Interviewer: The target is a restriction endonuclease from Variovorax gossypii: MPEWKQYQEEVASFFRSLGLEAETDVTVEGTRTKHAIDVLVKARRVGFDVVWVVECKYWKDPVSKLHVLGLRQIVNDIGADRGILLCEVGFQRGAVEASVLSNVHLSSLADVRNRTRQELCAARIGELYERFATARYQYWEIPKGVRIAMGLRQEIAYWYSGSAVLQFADDLLAKSLRGIYPISDVMMPGPDGPSVPTFSSAEEVIEILDPMMCDLEKRLQACFDIRDRWREIEHQRS

The starting nanobody, numbered sequentially along its chain, is: QVQLVESGGGLVQAEGSLRLSCLVSGDPSVPIYMGWYRQAPGKQREFVARISYSGRTTYADSVRGRFTISKDNSKKTLYLQMGSLQPEDTAVYYCRLDSPFSYWGQGTQVTVSS

Predicted complex (target, then binder):
Amino acid sequence: MPEWKQYQEEVASFFRSLGLEAETDVTVEGTRTKHAIDVLVKARRVGFDVVWVVECKYWKDPVSKLHVLGLRQIVNDIGADRGILLCEVGFQRGAVEASVLSNVHLSSLADVRNRTRQELCAARIGELYERFATARYQYWEIPKGVRIAMGLRQEIAYWYSGSAVLQFADDLLAKSLRGIYPISDVMMPGPDGPSVPTFSSAEEVIEILDPMMCDLEKRLQACFDIRDRWREIEHQRS
Amino acid sequence: QVQLVESGGGLVQAEGSLRLSCLVSGDPSVPIYMGWYRQAPGKQREFVARISYSGRTTYADSVRGRFTISKDNSKKTLYLQMGSLQPEDTAVYYCRLDSPFSYWGQGTQVTVSS
Repeated sequence: MPEWKQYQEEVASFFRSLGLEAETDVTVEGTRTKHAIDVLVKARRVGFDVVWVVECKYWKDPVSKLHVLGLRQIVNDIGADRGILLCEVGFQRGAVEASVLSNVHLSSLADVRNRTRQELCAARIGELYERFATARYQYWEIPKGVRIAMGLRQEIAYWYSGSAVLQFADDLLAKSLRGIYPISDVMMPGPDGPSVPTFSSAEEVIEILDPMMCDLEKRLQACFDIRDRWREIEHQRS
Repeated sequence: QVQLVESGGGLVQAEGSLRLSCLVSGDPSVPIYMGWYRQAPGKQREFVARISYSGRTTYADSVRGRFTISKDNSKKTLYLQMGSLQPEDTAVYYCRLDSPFSYWGQGTQVTVSS
């Protein structure tokens, strides 16, 4: 398989990995003529079908203005929602200028993968923030005596601390929402001074927080599973 | 309660090898980092190596290339493979677990004779 065809198939595979329909080497009827499309992408979004025309240039030189203008015409002629022109070596200045305020976006497969990861990570950070907020509310809703009896609150030196998990999550999530990496000022208290962890990406933050939040949520649920006994447990401790 | 118990220390000749183990017991939060620190007589405790939850490792310059940190999550055990040992590596080695709270082991003695 030639390298330019491999590039097309990689692009199609990438869009398919996002749950979108993607087809290579498609001929589409336009209002004026037929068009050969490198990758045709279809998606359903907010109840509407979205059509993207993707041109894949496996070239050694930056793409010229003429190719951008050509893709703009194809998008208009077939009624697609967007054109995407991919080239790993980049675009000439005139091509960039021609894409401004148009339905044609210039990028590379590498950049599209990176931005997609960033968008997915941002959504997961937002989801973690919502889970954190719920967990924080639940933690303080549980009476102190129950938190102690069920192991959510501990002597500092020896056991699990739900409030320490929440404080760490709060600080890390707040910094992650800014999107600036590395994050190196998340404080963890320790007897010999702080161990200052460094988080180099949103993916690393998610890898740490997701299982930590899952663990906290399980511990909180165990407390709520015995909600009928909360008053009894508080009375025994008063 | 969370406890960290080191083992595998001892007396070894220069250029020799040792493997330290740290068994984690109790019910800690998911760790952010696990690591090894050491303290030689009359010196401050110093960082040796750490491994993140995702498996990324960091080493002190003095041990890079000679020591390897690893973990076995199923056994709840942290390891330090120490090779090409020198008398300067003589110290008490401490296991550390970093969750939102830090836990220390009691240490294991490593003595490297010339």

Designer: Every structure and effect on binding here is a computed estimate, presumably reasonable but not measured.

Interviewer: Does S29G, in the binder's CDR1, do anything to binding at all?

Designer: Yes, it greatly strengthens predicted binding, and it carries forward. Serine rests against target Y160, while glycine only grazes Y160, D215 and R219. Binder Y33 also gains contact with target M188. Glycine's flexibility may let the loop settle better.

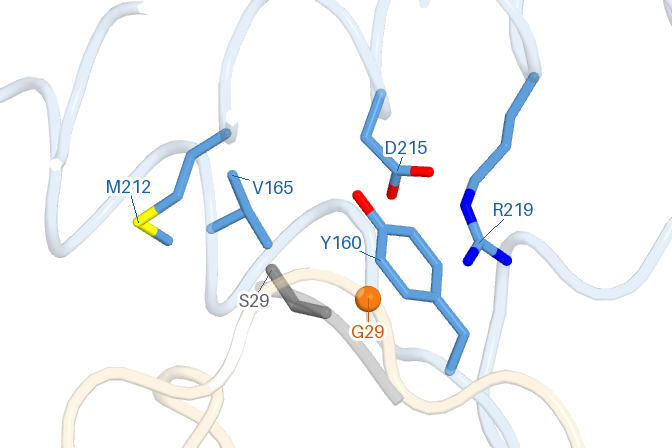
S29G is shown with the old side chain gray, the new residue orange, and target residues including Y160, D215 and R219 blue. Dashes in these pictures mark polar contacts in a single prediction; the text counts only contacts that most of the models share.

Interviewer: Does D27G, also in CDR1, make the binder stickier?

Designer: No, it is predicted to be far less sticky. Although near the like-charged target D215, aspartate makes a salt bridge and a backbone hydrogen bond with target R219. Glycine loses both and just brushes target Y158 in a different pose, suggesting that the pairing anchors the loop.

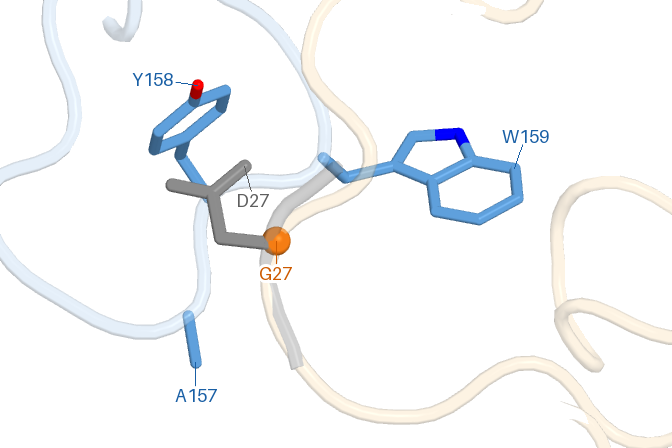
D27G is shown near target A157, Y158 and W159, with the old binder laid onto the new pose.

Interviewer: Say we put V30G into CDR1 and S99M into CDR3. Gain, loss or no real change?

Designer: A large predicted loss. Binder V30 lies against target P211 and M212, while S99 skims target V165 and M212. The mutant has no reliable pose. Losing valine's hydrophobic contact or crowding in methionine could each be responsible.

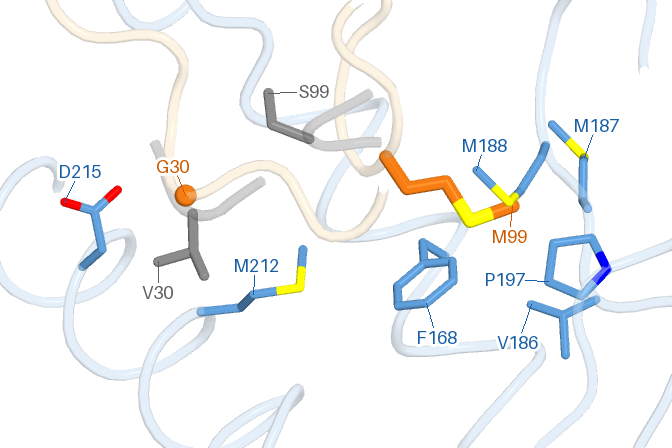
V30G and S99M are laid onto the earlier pose near target F168, M188 and M212.

Interviewer: Is I32P in CDR1, with S52T in CDR2, harmful or helpful?

Designer: Neither, by prediction, so neither is kept. Proline preserves isoleucine's hydrophobic contacts with target F168, I208 and M212. Threonine reaches I208, where serine has no steady partner. Binder Y33 and R50 gain contacts too, without a net benefit.

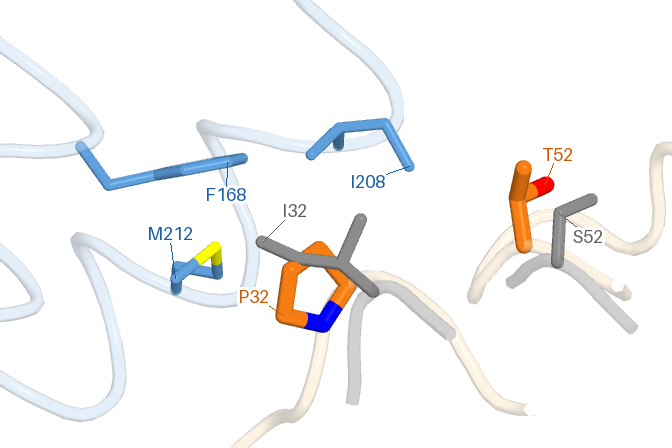
I32P and S52T are shown with target F168, I208 and M212.

Interviewer: Does the mutant with Y33N in CDR1 and Y103N in CDR3 retain less affinity than the best design so far?

Designer: Yes, far less is predicted, and its placement is uncertain. Binder Y33 leans on target M188 and P197. Y103 lies against target Y158 and W159 and hydrogen-bonds to the W159 backbone. Small, polar asparagines probably cannot replace that ring packing, though either swap could dominate.

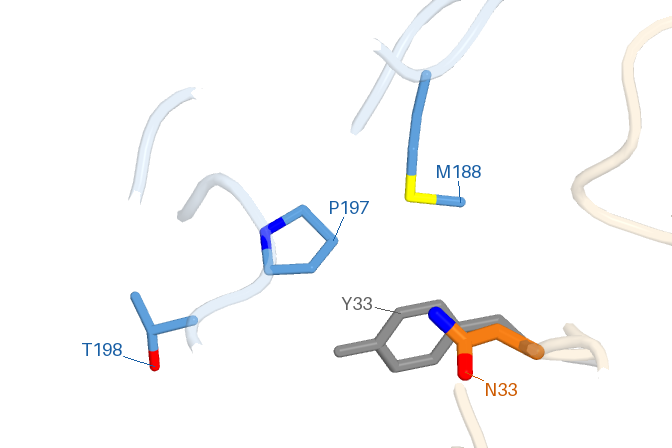
Y33N is laid onto the earlier pose beside target M188, P197 and T198.

Interviewer: Does F101H, in CDR3, change binding at all?

Designer: Not really, it is modelled as neutral and left behind. Phenylalanine sits against target Q154 and S161, whereas histidine hydrogen-bonds to Q154 and the A157 backbone. This partly polar spot seems to accept either ring.

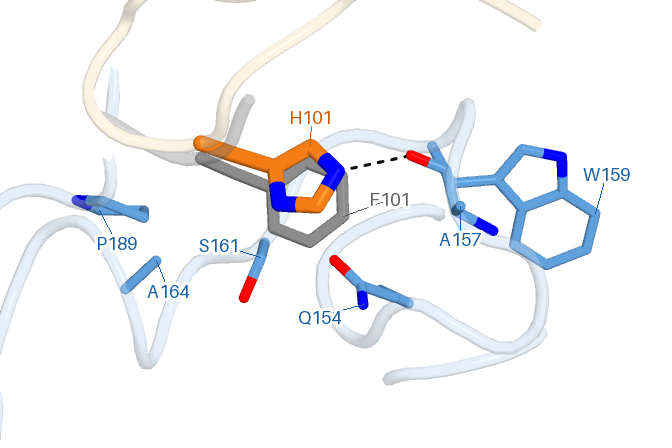
F101H is shown with target Q154, A157 and S161.

Interviewer: Does Y33L alone make the binder stickier?

Designer: No, about equally sticky in the prediction, so tyrosine stays. Leucine gives up the contacts with target M188 and P197 and finds no lasting replacement. That packing therefore seems dispensable here.

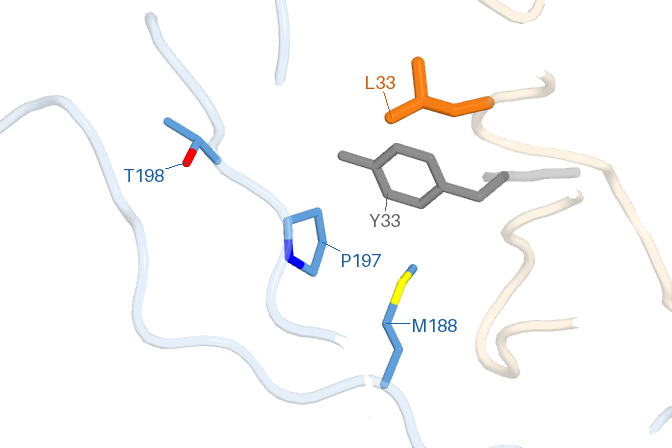
Y33L is shown with target M188, P197 and T198.

Interviewer: Suppose CDR1 takes D27F and P28H. Gain, loss or no real change?

Designer: A large computed loss, with no dependable pose. Phenylalanine cannot form aspartate's salt bridge to target R219, which fits the D27G result. But binder P28, which only grazes target Y160 and R219, may shape the loop, so its loss could also matter.

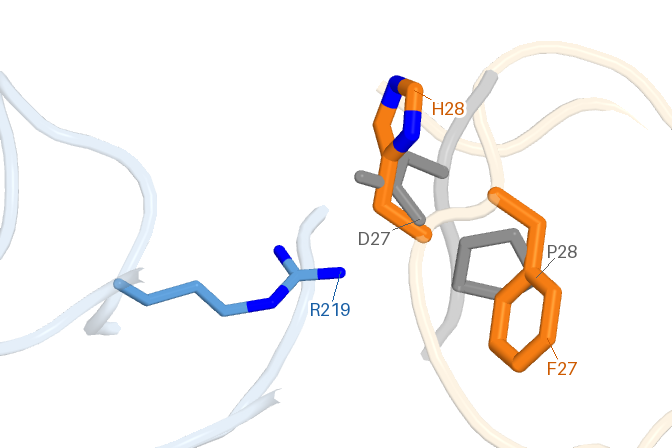
D27F and P28H are laid onto the earlier pose beside target R219.

Interviewer: Is I32L harmful or helpful?

Designer: Harmful, according to the prediction. Leucine keeps isoleucine's contacts with target F168, I208 and M212 and adds M188, while binder F101 picks up target A164. The contacts don't explain the drop, though leucine's shape may fit less comfortably.

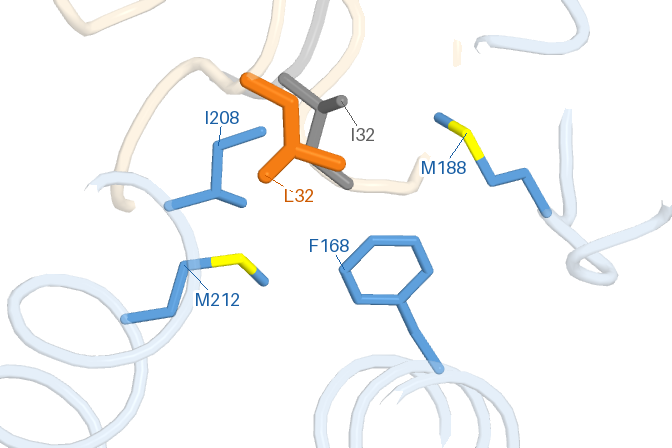
I32L is shown with target F168, M188, I208 and M212.

Interviewer: Does the mutant with G29S and Y33R retain less affinity than the best design so far?

Designer: Yes, its expected affinity is far lower, and no clear pose emerges. Restoring serine undoes the earlier favorable swap near target Y160. Arginine also puts a charge where tyrosine meets the nonpolar target M188 and P197. Both may contribute.

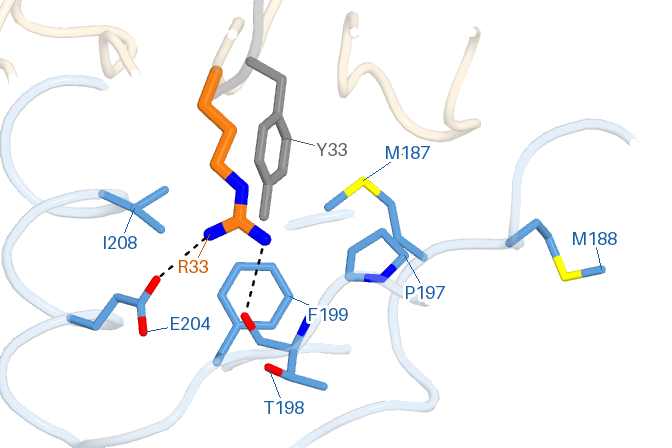
Y33R is shown with target M188, P197, E204 and I208.

Interviewer: Do S102G and Y103F, in CDR3, do anything to binding?

Designer: Not really, the pair is predicted to be neutral and isn't kept. Glycine loses serine's hydrogen bond to the target P189 backbone. Phenylalanine loses tyrosine's bond to the target W159 backbone but still lies against Y158 and W159. Elsewhere, binder F101 gains contacts and Y33 loses some. Neither hydroxyl appears essential.

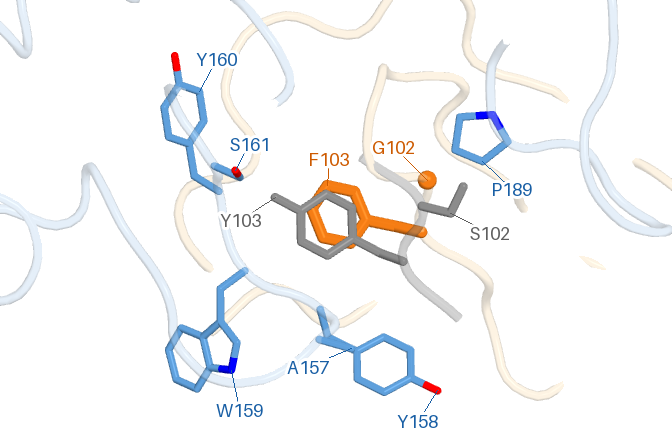
S102G and Y103F are shown with target Y158, W159 and P189.

Interviewer: Do Y33I and Y103A make the binder stickier?

Designer: No, far less sticky as modelled, with no trustworthy pose. Isoleucine replaces the ring beside target M188 and P197, and alanine removes the ring against target Y158 and W159. Since leucine is tolerated at 33 and phenylalanine at 103, I suspect the missing ring at 103, but no mutant isolates it.

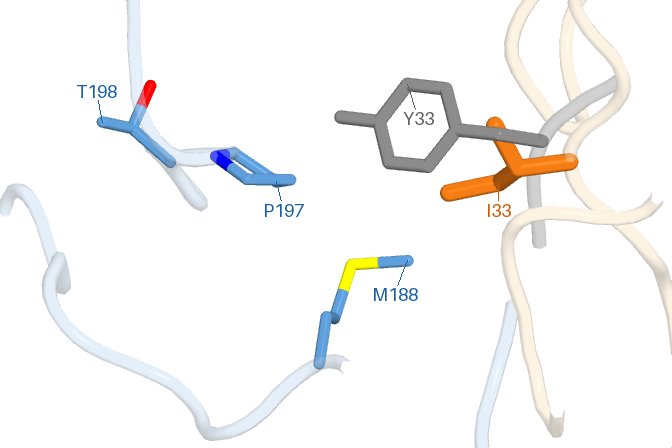
Y33I is laid onto the earlier pose beside target M188, P197 and T198.

Interviewer: Say we combine I32V with S54R in CDR2. Gain, loss or no real change?

Designer: A predicted gain, and both carry forward. Valine keeps isoleucine's target partners and adds M188 and F199. Serine hardly reaches target E207, but arginine lies along E207, D210 and P211 and forms a salt bridge with D210, plausibly suiting this acidic helix.

The pose shifts too. Binder Y33 moves from target M188 and P197 to I208, binder R96 hydrogen-bonds to target S195, and binder V2 loses a backbone bond to target Y158. Neither swap can take sole credit.

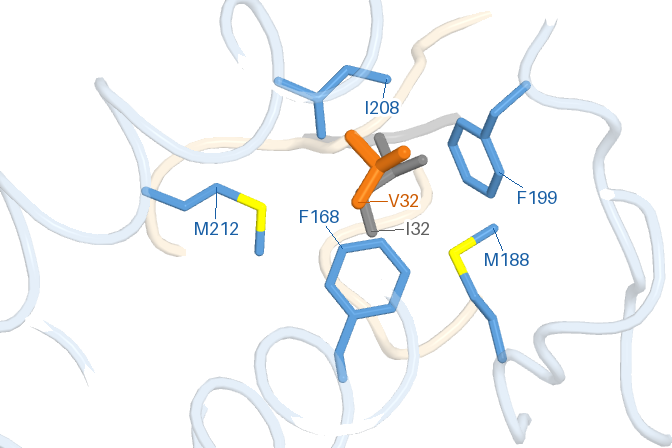
I32V is shown with target F168, M188, F199, I208 and M212.

Interviewer: Is V32P with R54S harmful or helpful?

Designer: Very harmful, the prediction says. Proline still meets target F168, I208 and M212 but loses M188 and F199. Serine touches target E207 without the D210 salt bridge. The pose shifts, and binder Y33 and R96 lose hydrogen bonds to target E204 and S195. Proline is tolerated earlier alongside S52T, so losing arginine may matter more, though that is an inference.

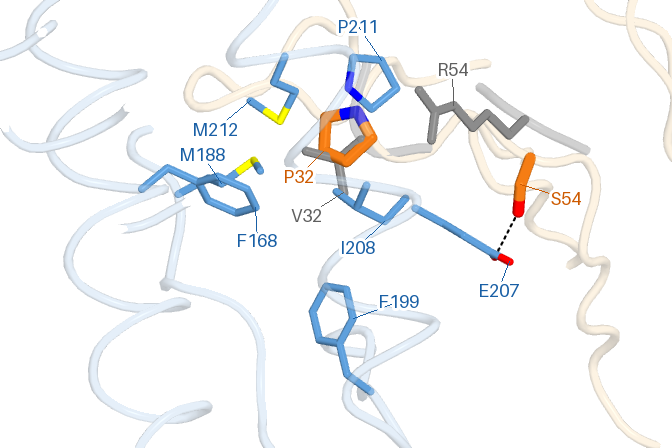
V32P and R54S are shown with target F168, M188, F199, E207 and P211.

Interviewer: Which design is best overall?

Designer: The one carrying S29G, I32V and S54R. It is predicted to bind far better than the start, with moderate confidence in its interface: QVQLVESGGGLVQAEGSLRLSCLVSGDPGVPVYMGWYRQAPGKQREFVARISYRGRTTYADSVRGRFTISKDNSKKTLYLQMGSLQPEDTAVYYCRLDSPFSYWGQGTQVTVSS

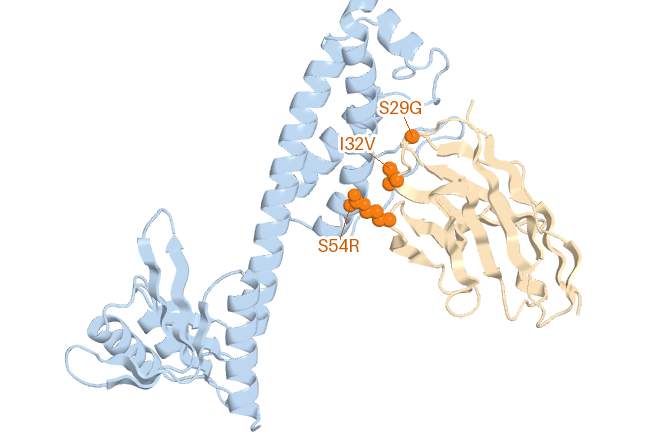
The final complex shows the target pale blue and the binder pale orange, with S29G, I32V and S54R as orange spheres.

Interviewer: What does this target want from a binder?

Designer: The predictions favor a hydrophobic center flanked by charge pairs. Binder V32 fits against target F168, M188, F199, I208 and M212, with binder V30 and P100 adding nonpolar contact. An acidic residue at binder 27 meets target R219, and arginine at 54, favored together with V32, meets target D210. Glycine is preferred to serine at 29, and 103 appears to want an aromatic ring near target Y158 and W159.

Before the pose shifts, leucine at 33 and histidine at 101 are tolerated. The predictions argue against removing D27 or putting leucine at 32 and, less certainly because those swaps come in pairs, against stripping the side chains from V30, R54 or Y103.